The starting design was a nanobody of 123 residues, numbered here sequentially along the chain, set against a transcription activator effector-binding protein from Bacillota, or possibly one domain of it.

Target: MIESGKEFIMENVLSLRKKMTQKELDNQLEKIGEFLQNNGATQAGPIVTVTFGIETKEREPLLDMEILVPMDKELELSGDYVFKPLFRITNAVYARHKGNPADLQRTYNEMILFIQENNLQQITVGYNVLINEPMPGLTLDDMIIDVYIGINPNIL

Starting design: QVQLQESGGGLVQAGGSLRLSCTTSGLTSSINVYSWFRQAPGEEREFVGAIDGEDGSTDYADSVKGRFTISRDNAKNTFYLQMNSLKTEDTAVYYCAAWKAGEYPFAGVTYYWGQGTQVTVSS

In silico complex, binder last:
Amino acid sequence: MIESGKEFIMENVLSLRKKMTQKELDNQLEKIGEFLQNNGATQAGPIVTVTFGIETKEREPLLDMEILVPMDKELELSGDYVFKPLFRITNAVYARHKGNPADLQRTYNEMILFIQENNLQQITVGYNVLINEPMPGLTLDDMIIDVYIGINPNIL
Amino acid sequence: QVQLQESGGGLVQAGGSLRLSCTTSGLTSSINVYSWFRQAPGEEREFVGAIDGEDGSTDYADSVKGRFTISRDNAKNTFYLQMNSLKTEDTAVYYCAAWKAGEYPFAGVTYYWGQGTQVTVSS
């Protein structure tokens, strides 16, 4: 079911923006987890990923991505990690994707059609909220990803 | 549905040659990259080589460069891995793969994988 007028908010966010392969993404997620543990912090909610572009002339796809990790407290960040006190998506079109992330194109196709059919104006890229993360006993086919696309709130 | 199927694996003596085939079916649009990966027991899957779906340019892992060659036959919907001067360390399950970037980059890429074929290089 596709819904409009949805909101998503996270506080104390660790942000990493980098061009990555899938293996590099997995490594970065692991490093972020270790960094939080070593600094006495914990993940306070779902991880959000955003892909802004894909370079297709590489040995493997190179994704221009941002990883957003909500923390239970503010930390002093350095290097490639940027602190965002607030991450907010307002007035969004929302859908829940159930199943393998490889099928996300279908969910996005439906959301873009909904946006077009309702004469809405997309003002953000899509945000993937990883509701459950891969873990022992959970396959990729069991994943739940909430997708948000920001919409211009102006009627005119 | 897109399906990839490997064939041509088997037992070969070191110094020998073997040709793997990957037959693709259900493709209705262009693929960005066709590739080969391999996985030895107890190791992570590693990149072997790739061929660009549009311009045919190739890329290879350093461990196989000069010995392995990737090619395509569009008429047969098949791409190949020619393996020459085989070494015992080339023993692995070989997987063919393909990936395509869709219209929406925020949905990521679509990967297609074969089931794998065993290559065993004996001394």
């Amino acid at each position: 079911m596709i819904e409009s007028g949805k909101e998503f908010i996270m506080e104390n966010v660790l942000s990493l923006r980098k061009k990555m392969t899938q293996k590099e993404l997995d490594n970065q997620l692991e490093k972020i987890g270790e960094f939080l543990q070593n600094n006495g912090a914990t993940q306070a909610g779902p991880i959000v990923t955003v892909t802004f572009g894909i370079e297709t002339k590489e040995r493997e796809p190179l994704l221009d991505m941002e990883i957003l990790v909500p923390m239970d407290k503010e930390l002093e960040l350095s290097g490639d990690y940027v602190f965002k006190p607030l991450f907010r998506i307002t007035n969004a079109v929302y859908a829940r994707h159930k199943g393998n992330p490889a099928d996300l194109q279908r969910t996005y196709n439906e959301m873009i059609l909904f946006i077009q059919e309702n004469n809405l104006q997309q003002i953000t890229v899509g945000y993937n909220v990883l509701i459950n993360e891969p873990m022992p006993g959970l396959t990729l086919d069991d994943m739940i990803i909430d997708v948000y696309i920001g919409i211009n709130p102006n009627i005119l | 549905q897109v399906q990839l199927q490997e064939s041509g694996g088997g037992l070969v003596q070191a110094g020998g040659s073997l040709r793997l085939s990957c037959t693709t079916s259900g493709l209705t649009s262009s693929i960005n990259v066709y590739s080969w990966f391999r996985q030895a027991p107890g190791e992570e899957r590693e990149f072997v080589g790739a061929i660009d779906g549009e311009d045919g340019s190739t890329d290879y892992a350093d461990s196989v460069k000069g010995r392995f060659t990737i090619s395509r036959d569009n008429a047969k919907n098949t791409f190949y891995l020619q393996m020459n001067s085989l070494k015992t360390e080339d023993t692995a399950v070989y997987y063919c793969a393909a990936w395509k970037a869709g219209e929406y980059p925020f949905a990521g890429v679509t990967y297609y994988w074969g089931q794998g074929t065993q290559v065993t290089v004996s001394s």

The binder sat mainly on its CDR3. Its Trp99, Ala101, Val109 and Tyr111 covered target strands bearing Ile54, Thr56, Glu60 and Pro61, while its Ala107 lay against a helix and its Phe106 against a loop. In CDR2, Asp55 and Asp59 formed salt bridges with the target's Lys57 and Arg59. All structures and outcomes described here came from structure prediction, and none was measured in the laboratory.

## Round 1: E54R

The first replacement, E54R, reversed the charge of a CDR2 residue that had no steady target contact. It sent predicted binding far below that of the starting design. No reliable pose emerged. Repulsion from the target's nearby Lys57 was a plausible cause, although the contacts did not establish it.

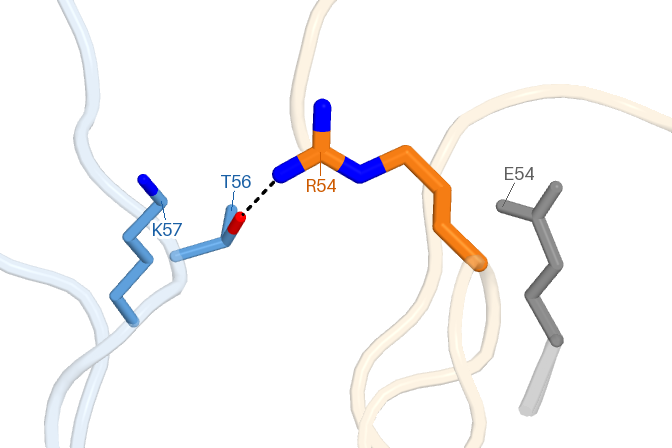
E54R beside target Thr56 and Lys57, with the old side chain gray, the new one orange and target residues blue. Here and below, any dashes link polar atoms that lie close in one sampled model; some don't hold up in repeat predictions, and the text doesn't count them.

## Round 2: A50L

A50L enlarged another CDR2 residue without a steady contact. The variant roughly kept its predicted affinity. Leu50 reached the target's Arg59, but the binder's Trp99 lost its contact with target Glu60, so the changes may have cancelled. The replacement was not retained.

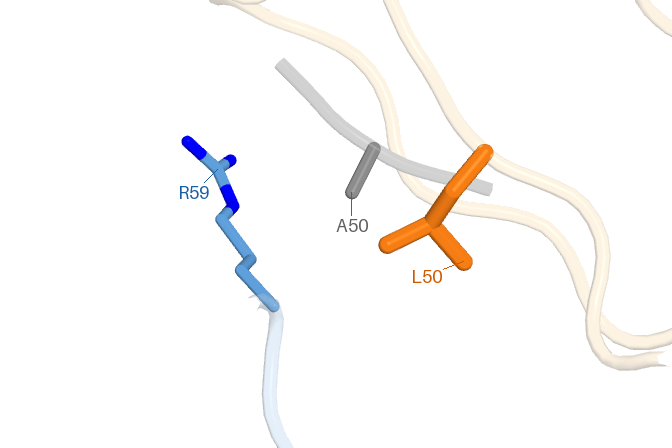
A50L with target Arg59.

## Round 3: A107G

A107G removed the methyl group of a CDR3 alanine that rested on the target helix at Leu104, Gln105 and Tyr108. Under this replacement, modelled binding was essentially unaffected. Gly107 only grazed target Thr51, Ile54 and Leu63, suggesting that the loop could settle differently at little cost. The starting design remained the current lead.

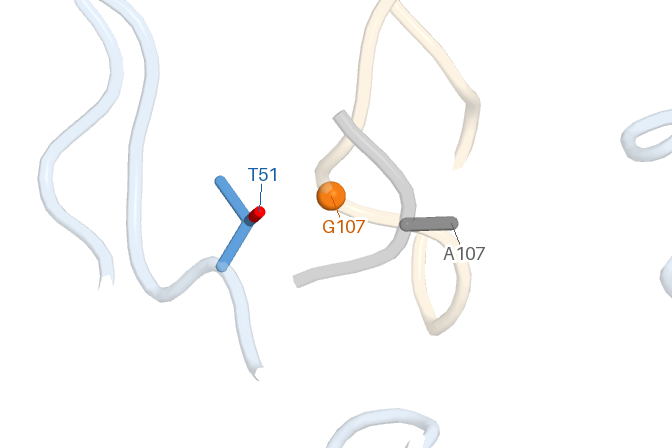
A107G near target Thr51, with the old binder superposed on the new pose.

## Round 4: D59E

D59E lengthened the CDR2 aspartate that paired with the target's Arg59. According to the structural model, it greatly decreased binding, and the variant could not be placed with confidence. Since the charge was unchanged, the salt bridge probably depended on the shorter reach of aspartate.

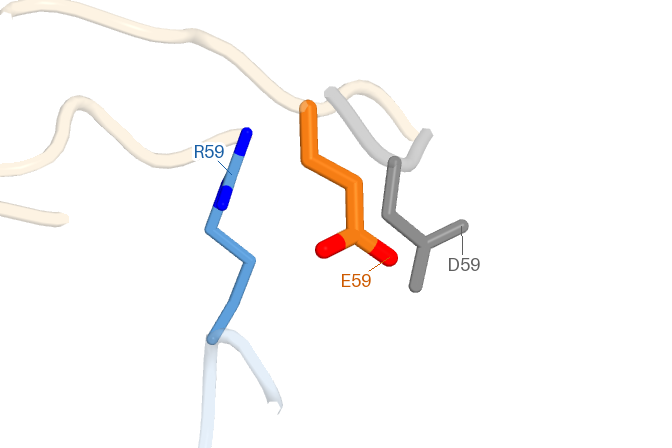
D59E with target Arg59.

## Round 5: Y104F

Y104F removed the hydroxyl from a CDR3 tyrosine that only brushed target Ile112. Predicted binding went down relative to the current lead, and the pose became uncertain. The polar group may have mattered, but so faint a contact did not explain the loss.

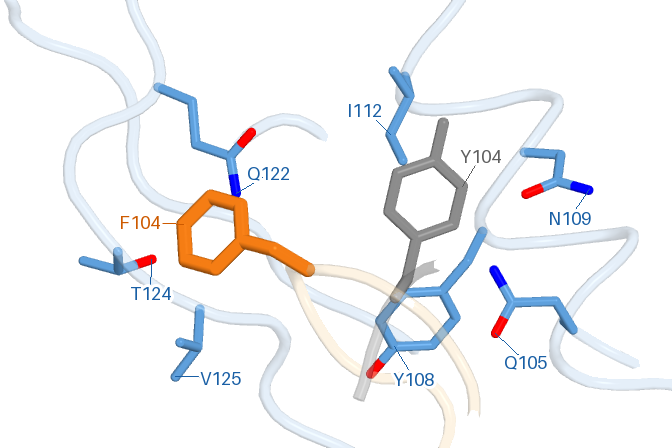
Y104F among target residues including Gln105, Tyr108, Asn109 and Ile112.

## Round 6: F106E

F106E put an acid in place of the CDR3 phenylalanine that lay against target Val125. The variant gained predicted affinity and became the current lead. Glu106 contacted target Tyr108, Val125 and Gly126, hydrogen-bonded to the backbone of Gly126, and used its own backbone to bond with Asn128. The binder's Tyr104 and Pro105 also gained contacts with target Gln105 and Thr51, respectively. The target loop apparently offered polar backbone groups that a phenyl ring could not satisfy.

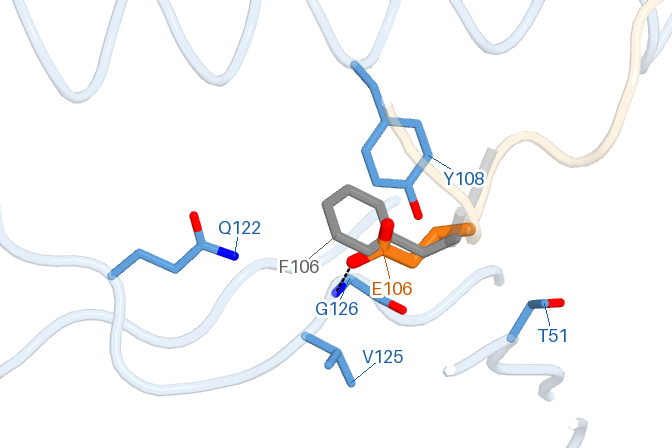
F106E with target residues including Tyr108, Val125 and Gly126.

## Round 7: Y104N

In the new lead, the binder's Tyr104 made a backbone hydrogen bond to target Gln105 and lay along Gln105, Tyr108, Asn109 and Ile112. Under Y104N, computed binding was about the same. Asn104 kept the backbone bond and added another hydrogen bond to Gln105, but no longer reached Asn109 or Ile112. Polar bonding seemed to offset the lost packing, and the lead kept its tyrosine.

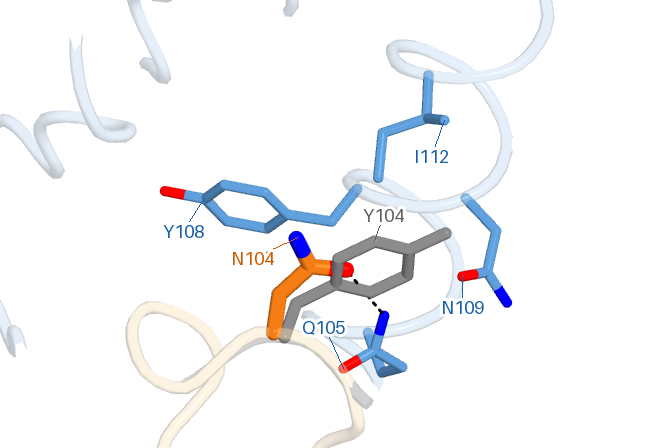
Y104N with target Gln105, Tyr108, Asn109 and Ile112.

## Round 8: W99S

W99S removed the CDR3 indole that spanned target Thr56, Glu60 and Pro61. The structural model indicated a large decrease in binding and gave no dependable pose. Serine was presumably too small to cover this stretch of strand.

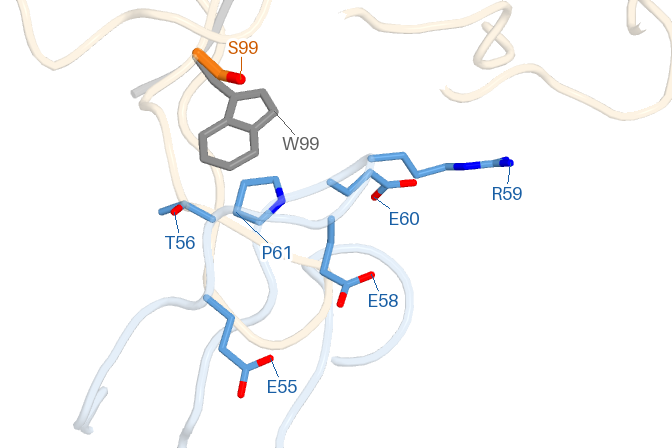
W99S superposed on the earlier design's pose, with target residues including Thr56, Glu60 and Pro61.

## Round 9: D55E

D55E extended the CDR2 aspartate paired with target Lys57. Predicted binding stayed level with the current lead, which was retained. Glu55 preserved the salt bridge, suggesting that this pair, unlike the one at binder position 59, could absorb an extra methylene.

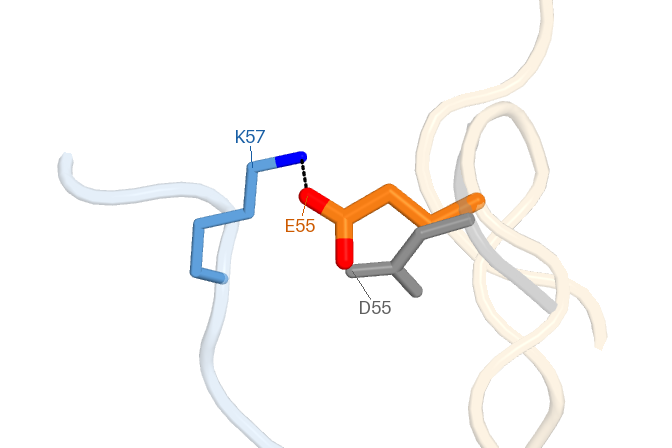
D55E with target Lys57.

## Round 10: Y104P

Y104P replaced the binder tyrosine that lay along the target helix and bonded through its backbone to Gln105. The variant lost much of its predicted affinity. It adopted a different pose, with Pro104 against target Val125. Proline restricts the backbone and lacks an amide hydrogen, so it probably disrupted the arrangement that both tyrosine and asparagine had supported.

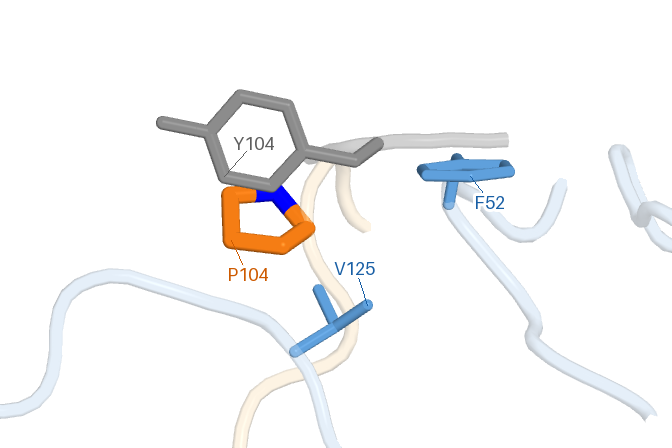
Y104P with target Phe52 and Val125, the old binder superposed on the new pose.

## Round 11: A107Y

A107Y introduced a large ring where the binder's alanine met target Leu104, Gln105 and Tyr108. Under this replacement, modelled binding was far worse, with no trustworthy pose. Given that glycine had been tolerated, the likeliest explanation was a lack of room against the helix.

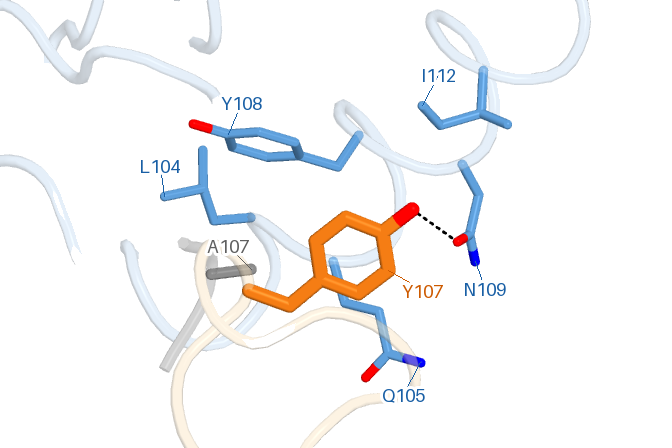
A107Y with target Leu104, Gln105, Tyr108, Asn109 and Ile112.

## Round 12: N32R

N32R placed a long, basic side chain in CDR1, where asparagine had touched target Thr56. According to the structural model, it increased binding, and it joined F106E in the current lead. Arg32 hydrogen-bonded to the backbone of target Ile54. The binder's Val33 and Ala50 closed on target Arg59, and Trp99 bonded to that residue's backbone. Meanwhile, the salt bridges from binder Asp52 and Asp55 to Lys57 were lost, as was the backbone bond from binder Tyr60 to Arg59. A closer grip on the strand and adjoining loop apparently outweighed these losses.

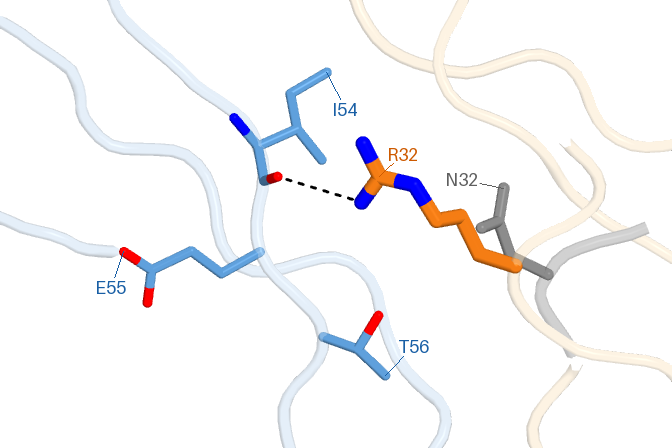
N32R with target Ile54, Glu55 and Thr56.

## Round 13: V109Y

V109Y enlarged the CDR3 valine that sat on target Ile54 and Pro61. Predicted binding fell below that of the current lead. Tyr109 contacted Pro61 and Leu63, leaving Ile54 to the binder's Trp99. The ring may have fitted less well in this setting, where its hydroxyl had no evident partner.

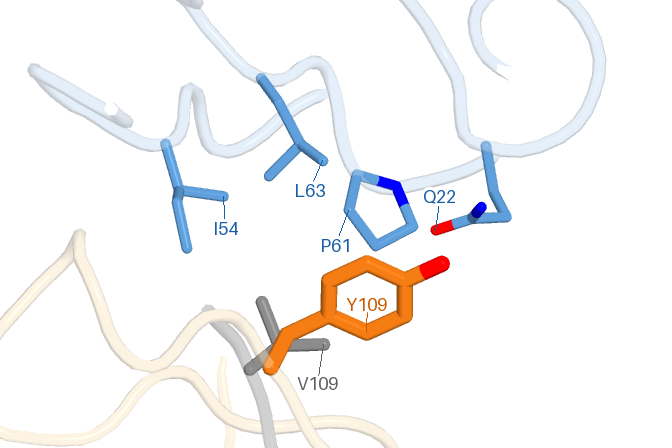
V109Y with target Gln22, Ile54, Pro61 and Leu63.

## Round 14: W99N

W99N substituted a small amide for the binder's tryptophan, which now both covered target Thr56, Glu60 and Pro61 and bonded to the backbone of Arg59. The variant was predicted to lose a great deal of affinity, and no convincing pose was found. As with serine, a small polar group seemed unable to stand in for the broad indole surface.

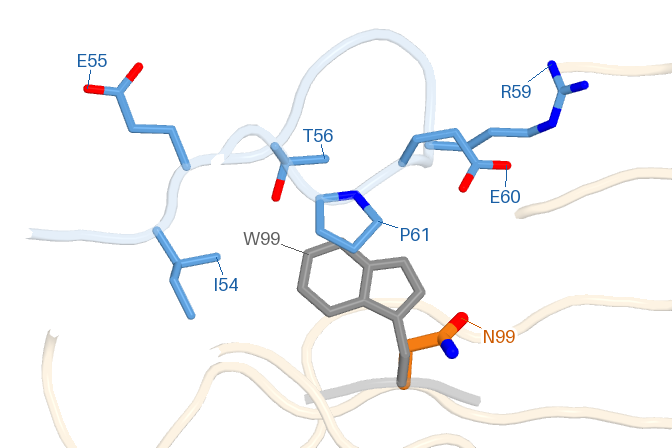
W99N superposed on the earlier design's pose, with target residues including Thr56, Arg59, Glu60 and Pro61.

## Round 15: G102Q/Y104N/V109Y

G102Q/Y104N/V109Y altered three CDR3 positions together. Gly102 had only skimmed target Gln105, Tyr104 had bonded to Gln105 and lain on Tyr108, Asn109 and Ile112, and Val109 had covered Ile54 and Pro61. Under the combination, predicted binding was better, and all three replacements were carried forward.

Gln102 rested on target Gln105, while Asn104 bonded to it through both backbone and side chain and touched Tyr108. Tyr109 lay on Pro61 and Leu63 and now hydrogen-bonded to target Gln22. The binder's Trp99 reached Ile54, and its Tyr111 moved from Pro61 to bond with Glu60. No single replacement could be credited: separately, Y104N had been neutral on an earlier lead and V109Y unfavorable, and G102Q was never tested alone. The three may have worked together to reseat the loop.

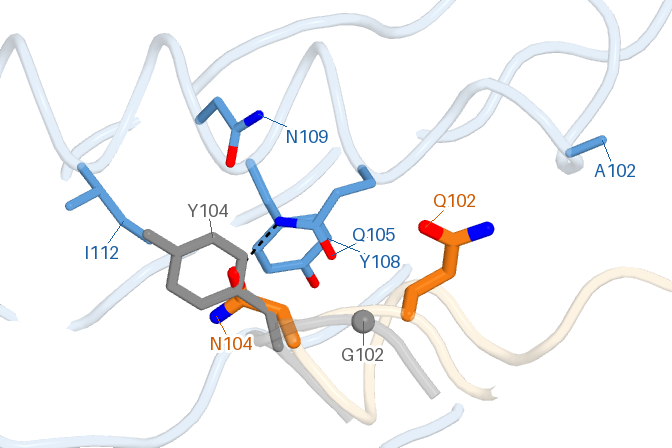
Y104N and G102Q with target residues including Gln105, Tyr108, Asn109 and Ile112.

## The resulting design and the target's preferences

The best design overall carried N32R/G102Q/Y104N/F106E/V109Y. It had a confidently modelled interface and was predicted to bind far better than the starting design.

Final design: QVQLQESGGGLVQAGGSLRLSCTTSGLTSSIRVYSWFRQAPGEEREFVGAIDGEDGSTDYADSVKGRFTISRDNAKNTFYLQMNSLKTEDTAVYYCAAWKAQENPEAGYTYYWGQGTQVTVSS

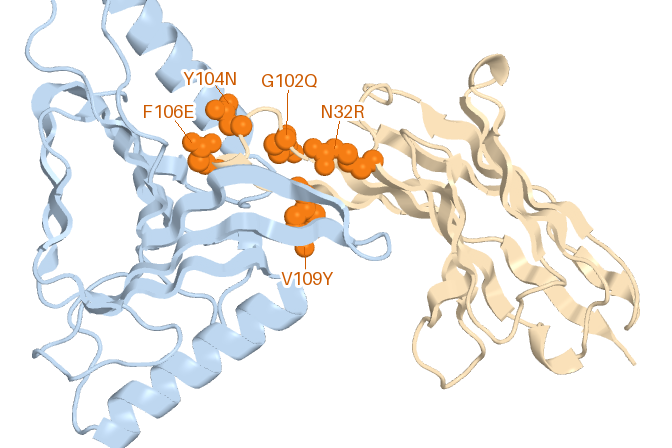
The whole final complex, with the target pale blue, the binder pale orange and side chains that differ from the start as orange spheres.

The predictions favored a binder whose CDR3 spanned the target's strands and helix, with CDR1 and CDR2 gripping the region from Ile54 to Arg59. On the strand side, they favored tryptophan at binder position 99 over target Thr56, Glu60 and Pro61, arginine at 32 to reach the backbone of Ile54, and aspartate at 59 opposite Arg59. The salt bridges to Lys57 appeared dispensable. Near the helix and the neighbouring loop, they favored glutamate at 106 to bond with the backbone of target Gly126, a small residue at 107, and tyrosine or asparagine at 104 beside target Gln105. Tyrosine at 109 was favored only in company with Gln102 and Asn104.

The binder changes that the predictions disfavored were small polar residues at 99, arginine at 54, the longer acid at 59, phenylalanine or proline at 104, and a bulky ring at 107.